# Nanobody variants against a benzoate catabolism regulator

The target was the bacterial anaerobic benzoate catabolism transcriptional regulator.

Target sequence: MSIESKSILDIFARNVKKRRNELGISQEKLAELSGLHRTYIGMIERSEKNITLLNIQKISKALNVEISTLLKEE

Starting nanobody, numbered sequentially along the chain: QLQLVESGGGLVQAGGSMRLSCAASGSVSTYFMGWHRQAPGKQRELVAAIVGGKTAYDDSVKGRFTISRDNTKNTVYLQMNSLKVEDTAVYYCARTDSVGDKASKYWGQGTQVTVSS

Folding the sequences together gives this model.
């Protein structure tokens, strides 16, 4: 079996990108809606930052989705 | 079933102002609410969004358009100032619901905005 478990950062990045695209918003608009910097959103979607729990919450509110949904591997 | 009804559109001269209203048959306070527009021959595009206490705008309307809501009237507004001919489109209100792993989007019927030069 070569399906490796993704890191939690990869799972979060994928779910953030998926939900953002479902809402039809850019990374810049997500940054505006979450109160986070555009560059930070970009790094999150590239799995380049160990995001804090409080910033996860800001993103989940901006995407109007439960935190658990963003952390669930599908 | 949630109903969204847009109103306030019409004809306006370039440089003018207009306010659109979106009356909802249910709450607007905790949802991702948006205004979209569709110009002839173009795809529908997000113009403005509001969720929680935050807003976001398309670059083409920043500084000219303001989205707001009145939770007691279940109504979302789009104030449009300094209108340009390029703003001519049908404007649609939308509510995005997220339940579990699913998202549902509800649309109004749209209201025509025509900006003449």
């Amino acid at each position: 079996m070569s399906i490796e478990s993704k890191s939690i950062l990869d799972i979060f990045a994928r779910n953030v990108k998926k939900r953002r695209n479902e809402l039809g918003i850019s990374q810049e608009k997500l940054a505006e809606l979450s109160g986070l910097h555009r560059t930070y959103i970009g790094m999150i979607e590239r799995s380049e930052k160990n995001i804090t729990l409080l910033n996860i919450q800001k993103i989940s509110k901006a995407l109007n989705v439960e935190i658990s949904t963003l952390l669930k591997e599908e | 079933q949630l109903q969204l009804v847009e109103s306030g559109g019409g004809l306006v001269q370039a440089g003018g102002s207009m306010r659109l209203s979106c009356a909802a048959s249910g709450s607007v306070s905790t949802y991702f609410m948006g205004w979209h527009r569709q110009a002839p021959g173009k795809q529908r595009e997000l113009v403005a969004a509001i969720v929680g206490g935050k807003t976001a705008y398309d670059d083409s309307v920043k500084g000219r358009f303001t989205i707001s809501r009145d939770n007691t009237k279940n109504t979302v507004y789009l104030q449009m100032n300094s209108l340009k001919v390029e703003d001519t489109a049908v404007y649609y209100c939308a509510r995005t619901d997220s339940v579990g792993d699913k998202a549902s989007k509800y649309w109004g019927q749209g209201t025509q905005v025509t900006v003449s030069s």

All structures and changes in binding were predicted by computer, and none was measured in the lab.

## The three CDRs and the target surface from Arg19 to Asn64

The first variant changed binder threonine 30 to isoleucine in CDR1 and lysine 102 to glutamate in CDR3. Thr30 had grazed target Asn64, while Lys102 had no consistent partner. The binder bearing both was predicted to underperform the starting design, which remained the reference. It could not be placed reliably on the target, so no contacts explained the loss.

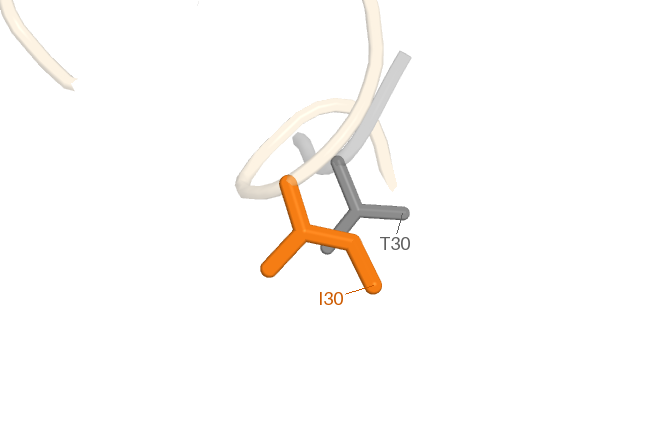
Threonine 30 to isoleucine, with the old side chain gray and the new one orange; target residues, blue in other close-ups, were too distant to draw. Throughout, dashed lines are the polar contacts of just the one model drawn; the text counts only contacts that most of the models share.

In CDR2, lysine 54 to tyrosine was paired with alanine 56 to tryptophan. Both old residues had rested on target Leu33, and Ala56 also on target Lys29 and Glu32. Computationally, this binder bound very unfavorably compared with the reference. No dependable pose emerged. Tryptophan may have been too large for the space alanine occupied, though the two changes were not separated.

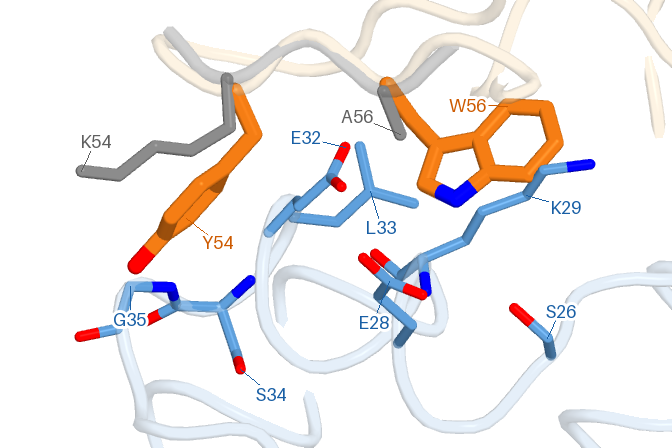
Alanine 56 to tryptophan and lysine 54 to tyrosine, overlaid on the earlier pose near target Lys29, Glu32 and Leu33.

In CDR3, serine 98 to proline came with alanine 103 to valine. Ser98 had hydrogen-bonded to target Arg19 and the Asn64 backbone, and Ala103 had brushed target Arg19 and Glu22. Judged against the reference, the variant's predicted hold was firmer, and it became the new reference.

Pro98 gave up both hydrogen bonds, while Val103 packed against target Arg19 and Glu22. Binder Leu46 met target Lys29, binder Tyr57 gained a backbone hydrogen bond to target Glu32, and binder Asp101 lost its salt bridge to target Lys72. A stiffer loop, fuller packing or both may have outweighed the lost polar contacts.

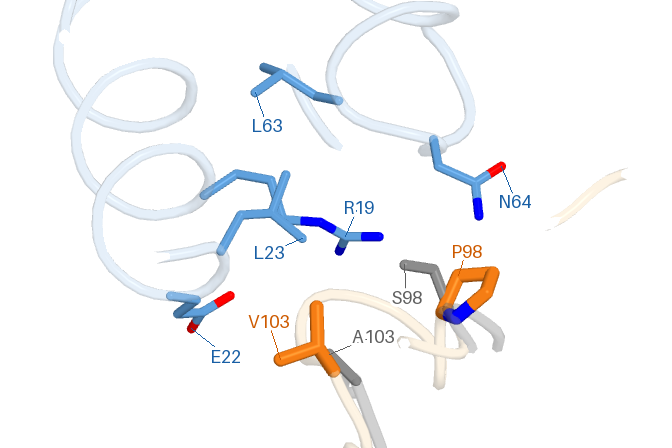
Serine 98 to proline and alanine 103 to valine, with target Arg19, Glu22, Leu23 and Asn64.

Another CDR2 variant changed valine 51 to isoleucine and tyrosine 57 to tryptophan. Val51 had sat against target Leu33 and Ala62, and the Tyr57 backbone had bonded to target Glu32. The binder bearing these changes was predicted to fall far short of the reference. Its placement was uncertain. Either larger side chain could have crowded a closely fitted surface.

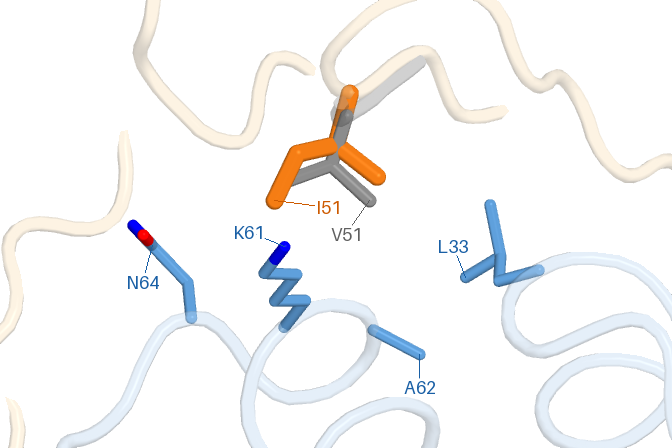
Valine 51 to isoleucine, beside target Leu33, Lys61, Ala62 and Asn64.

Binder threonine 30 to valine was combined with aspartate 101 to proline in CDR3. Thr30 had lightly touched target Asn64, and Asp101 had lain near the similarly charged target Glu74. Computed binding compared very unfavorably with the reference, and no convincing complex formed. Proline might have distorted the loop despite removing a charge repulsion, but the change at position 30 could also have been responsible.

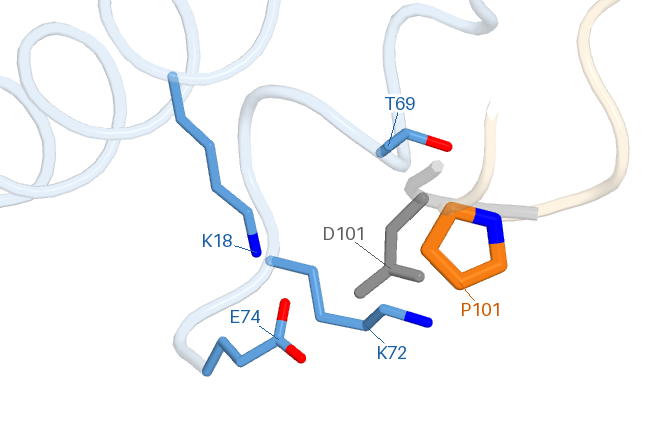
Aspartate 101 to proline, with target Lys18, Thr69, Lys72 and Glu74.

The change of aspartate 58 to serine was made alone, at a CDR2 residue that had formed a salt bridge with target Lys29. Against the reference, this variant's modelled hold was much looser. It had no reliable pose. Serine is short and neutral, so the loss of the charge pair was a plausible cause.

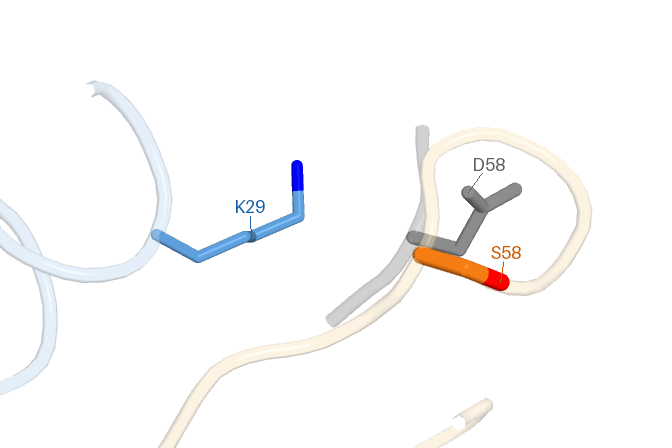
Aspartate 58 to serine, beside target Lys29.

Tyrosine 31 to arginine in CDR1 accompanied glycine 100 to serine in CDR3. Tyr31 had skimmed target Asn64, and Gly100 target Arg19, Val65 and Thr69. The binder bearing them underperformed the reference in the prediction. Both new residues made only glancing contacts. Binder Val99 gained a backbone hydrogen bond to target Arg19, but binder Leu46 and Asp58 both lost contact with target Lys29, which may have cost more.

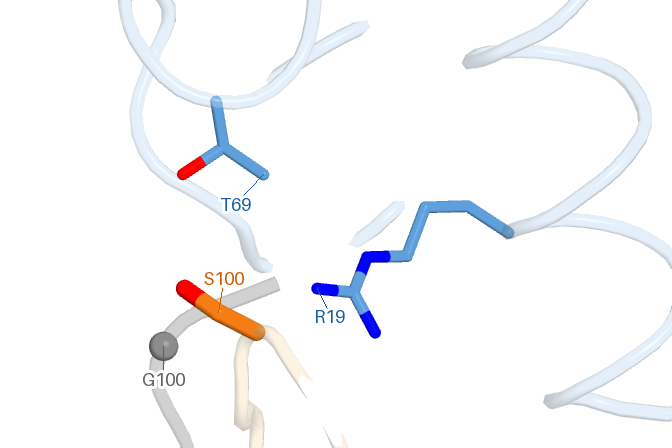
Glycine 100 to serine, with target Arg19 and Thr69.

Phenylalanine 32 to arginine in CDR1 was paired with lysine 102 to asparagine in CDR3. Phe32 had packed against target Leu23, Ile25 and Leu33, and the Lys102 backbone had bonded to target Arg19. Computationally, this binder bound far less favorably than the reference and found no clear position. Putting a charge against three hydrophobic side chains was a likely problem, though that change was not isolated.

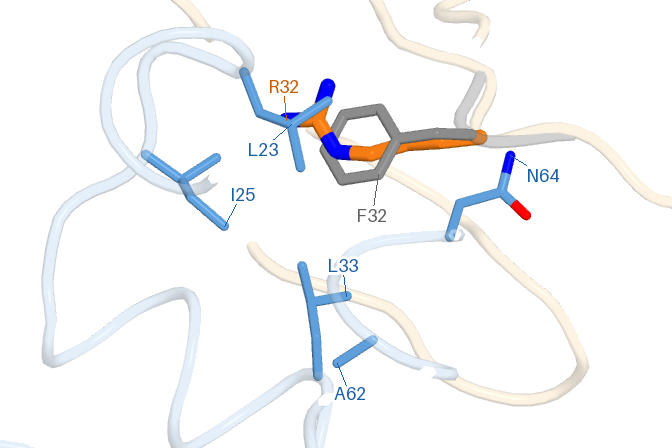
Phenylalanine 32 to arginine, overlaid on the earlier pose near target Leu23, Ile25 and Leu33.

## CDR3 and its surroundings

The next variant changed binder serine 104 to lysine, at a position without a persistent target contact. Its predicted hold was firmer than that of the reference, and the change was carried forward. Lys104 had no steady partner either, so the contacts did not explain the gain.

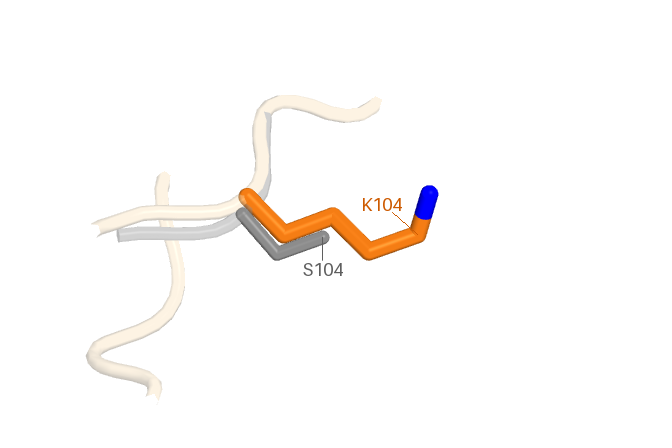
Serine 104 to lysine, with no target residue near enough to draw.

Binder proline 98 to threonine replaced a residue that had only brushed target Arg19 and Asn64. The binder bearing threonine was predicted to underperform the reference. Thr98 made a hydrogen bond to the target Asn64 backbone, as the original serine had. This suggested that proline's shape or its restraint of the loop was worth more than that bond.

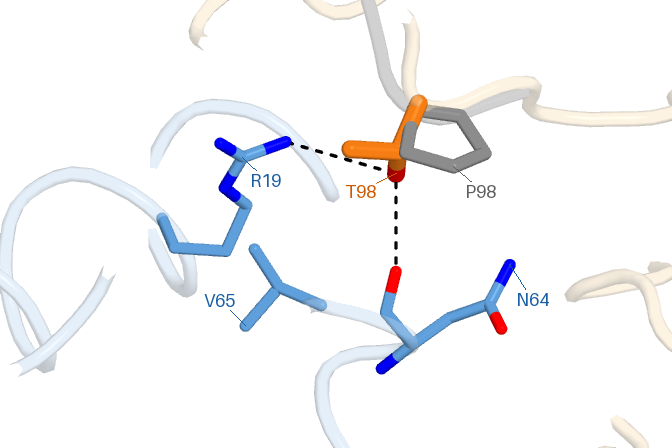
Proline 98 to threonine, with target Arg19, Asn64 and Val65.

Binder threonine 96 to phenylalanine came with aspartate 101 to serine. Thr96 had rested on target Leu23, and in this reference Asp101 again formed a salt bridge with target Lys72. Computationally, the variant bound favorably compared with the reference and replaced it.

Phe96 stayed on target Leu23, while Ser101 lightly touched target Arg19, Glu22, Thr69 and Glu74. Binder Val103 now reached Leu23 too, and binder Lys105 hydrogen-bonded to the target Glu22 backbone. Better hydrophobic cover of Leu23 may have helped, as may the removal of a negative charge near Glu74.

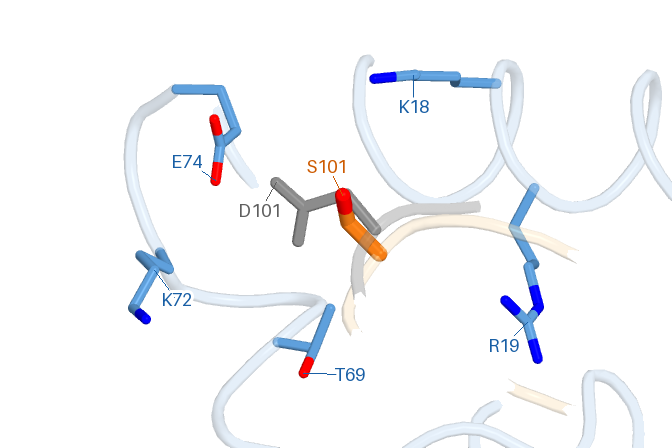
Aspartate 101 to serine, with target Arg19, Thr69, Lys72 and Glu74.

## The hydrophobic patch at target Leu23, Leu33 and Ala62

Binder phenylalanine 32 to isoleucine replaced the ring that had spanned target Leu23 and Leu33. Judged against the reference, the variant's predicted hold was looser. Ile32 kept Leu23 but exchanged Leu33 for target Leu63 and Asn64. Binder Thr30 gained a backbone hydrogen bond to target Asn64, and framework Asp59 a salt bridge to target Lys29. These apparently did not make up for a ring broad enough to cover both Leu23 and Leu33.

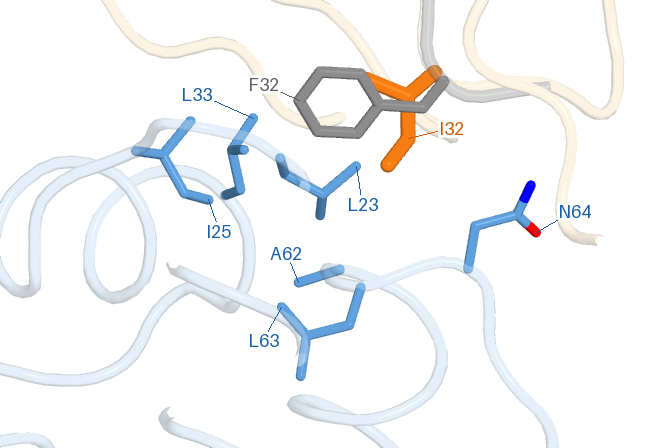
Phenylalanine 32 to isoleucine, among target Leu23, Leu33, Leu63 and Asn64.

Binder valine 51 to tryptophan altered the side chain lying against target Leu33 and Ala62. The binder bearing it was predicted to underperform the reference by a wide margin. It could not be positioned with confidence, probably because the double ring did not fit where valine had.

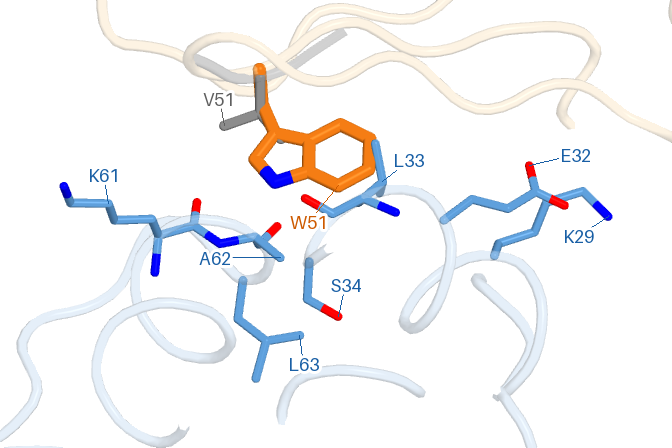
Valine 51 to tryptophan, overlaid on the earlier pose near target Leu33, Lys61 and Ala62.

Binder phenylalanine 96 to threonine was combined with serine 101 to threonine. Phe96 had covered target Leu23, and Ser101 had grazed target Arg19, Glu22, Thr69 and Glu74. Computed binding was unfavorable compared with the reference. Thr101 packed against target Thr69, and the binder Gly100 backbone bonded to target Arg19. Thr96 still met Leu23, but binder Val103 no longer did, suggesting that the ring had supported neighboring packing.

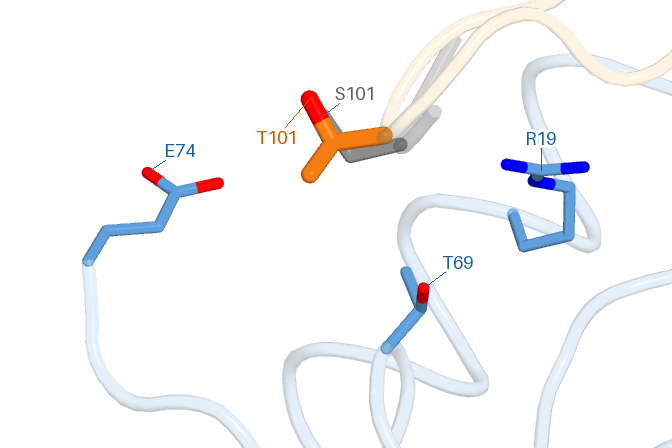
Serine 101 to threonine, with target Arg19, Thr69 and Glu74.

Another variant changed binder lysine 102 to serine and valine 103 to phenylalanine. The Lys102 backbone had bonded to target Arg19, and Val103 had lain against target Arg19, Glu22 and Leu23. The modelled hold was looser than that of the reference. These contacts all survived, Phe103 added target Val65, and the backbones of binder Gly100 and Ser101 bonded to target Arg19 and Lys18, respectively. The contacts therefore left the decline unexplained.

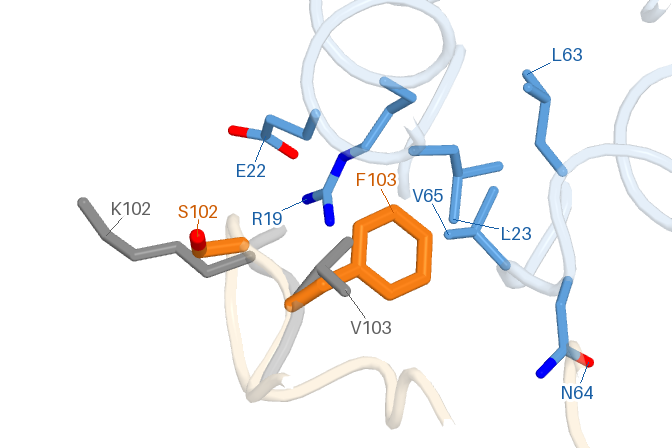
Valine 103 to phenylalanine and lysine 102 to serine, with target Arg19, Glu22, Leu23 and Val65.

Binder threonine 30 to tyrosine was paired with phenylalanine 96 to threonine. Thr30 had just reached target Asn64, and Phe96 had pressed on target Leu23. The binder bearing both greatly underperformed the reference in the prediction. Each new residue kept its predecessor's contact, and binder Phe32 added target Ile25. However, binder Lys102 lost its bond to target Arg19, and binder Val103 again left Leu23. That repeated loss pointed to a role for Phe96, although Tyr30 may have deepened the drop.

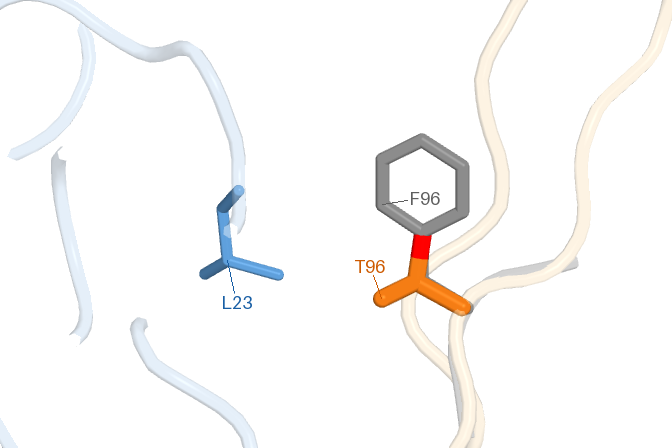
Phenylalanine 96 to threonine, beside target Leu23.

## CDR2 near target Leu33 and CDR3 near target Val65

Binder valine 51 to alanine came with proline 98 to asparagine. Val51 had packed against target Leu33 and Ala62, and Pro98 by now against target Asn64. Computationally, this binder bound very unfavorably compared with the reference.

Ala51 only skimmed the target. Asn98 hydrogen-bonded to target Arg19 and the Asn64 backbone and rested on target Val65, while binder Lys102 lost its own bond to Arg19. Binder Lys54 and Asp59 also gained contacts. Thinner packing at position 51, a freer loop without proline or both probably outweighed the additions.

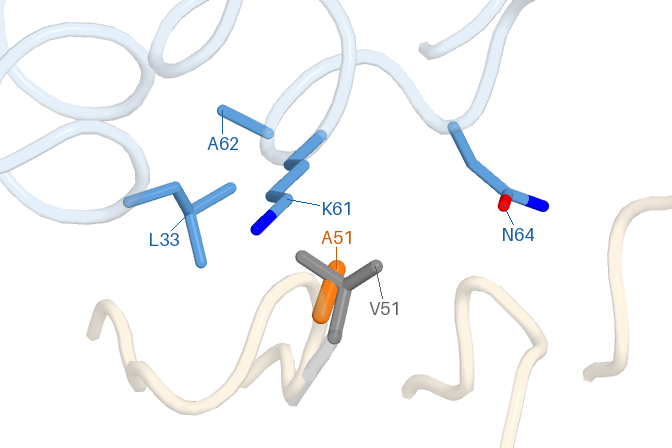
Valine 51 to alanine, with target Leu33, Lys61, Ala62 and Asn64.

Binder lysine 54 to tyrosine was combined with glycine 100 to tyrosine. Lys54 had leaned on target Leu33, and Gly100 had brushed target Arg19, Val65 and Thr69. Against the reference, the variant's predicted hold was much looser. Tyr54 spread over target Leu33, Ser34 and Gly35, and Tyr100 hydrogen-bonded to target Lys72, but binder Tyr57 lost its backbone bond to target Glu32. The added bulk may have shifted CDR2, or CDR3 may have needed glycine's flexibility.

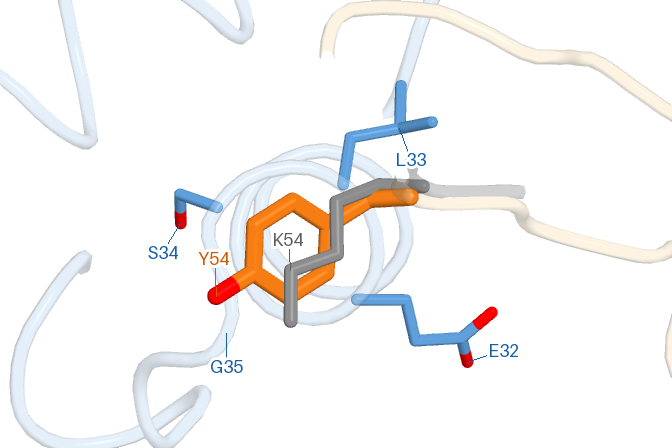
Lysine 54 to tyrosine, with target Glu32, Leu33, Ser34 and Gly35.

## The whole interface

The best design carried five CDR3 changes: threonine 96 to phenylalanine, serine 98 to proline, aspartate 101 to serine, alanine 103 to valine and serine 104 to lysine. It was predicted to bind far better than the starting design, with a confidently modelled interface.

Final sequence: QLQLVESGGGLVQAGGSMRLSCAASGSVSTYFMGWHRQAPGKQRELVAAIVGGKTAYDDSVKGRFTISRDNTKNTVYLQMNSLKVEDTAVYYCARFDPVGSKVKKYWGQGTQVTVSS

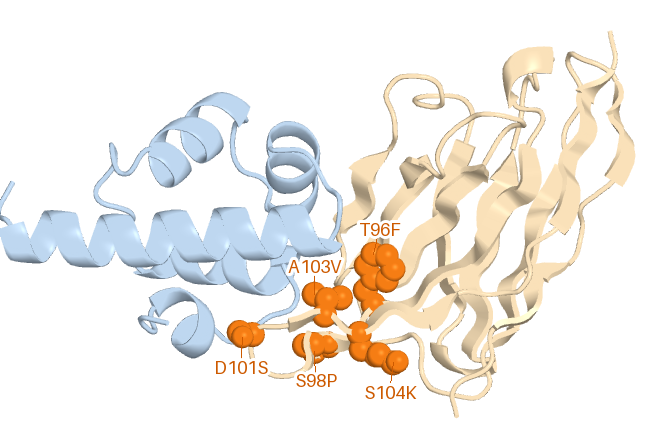
The final complex, with the target pale blue, the binder pale orange and the side chains that differ from the start as orange spheres.

The predictions favored close hydrophobic cover of target Leu23, Leu33 and Ala62. On the binder, that meant aromatic rings at positions 32 and 96, compact valines at 51 and 103, and a small residue at 56. Every variant with a larger or smaller residue at 51 fared far worse, though only tryptophan was tested alone. In CDR3, the predictions also preferred proline at 98 over hydrogen-bonding side chains, and lysine at 104 for no evident structural reason.

Polar contacts surrounded this core. Framework Lys62 of the binder paired with target Glu28 and Glu32, the backbones of binder Tyr57 and Lys102 bonded to target Glu32 and Arg19, respectively, and binder Lys105 bonded to the target Glu22 backbone.

The predictions argued against replacing binder Asp58 with serine and, on the evidence of paired changes, against a charge at 32, large rings at 54 and 56, or replacing Thr30 or Gly100. Extra contacts did not reliably improve predicted binding, particularly when existing packing or backbone hydrogen bonds were lost in exchange.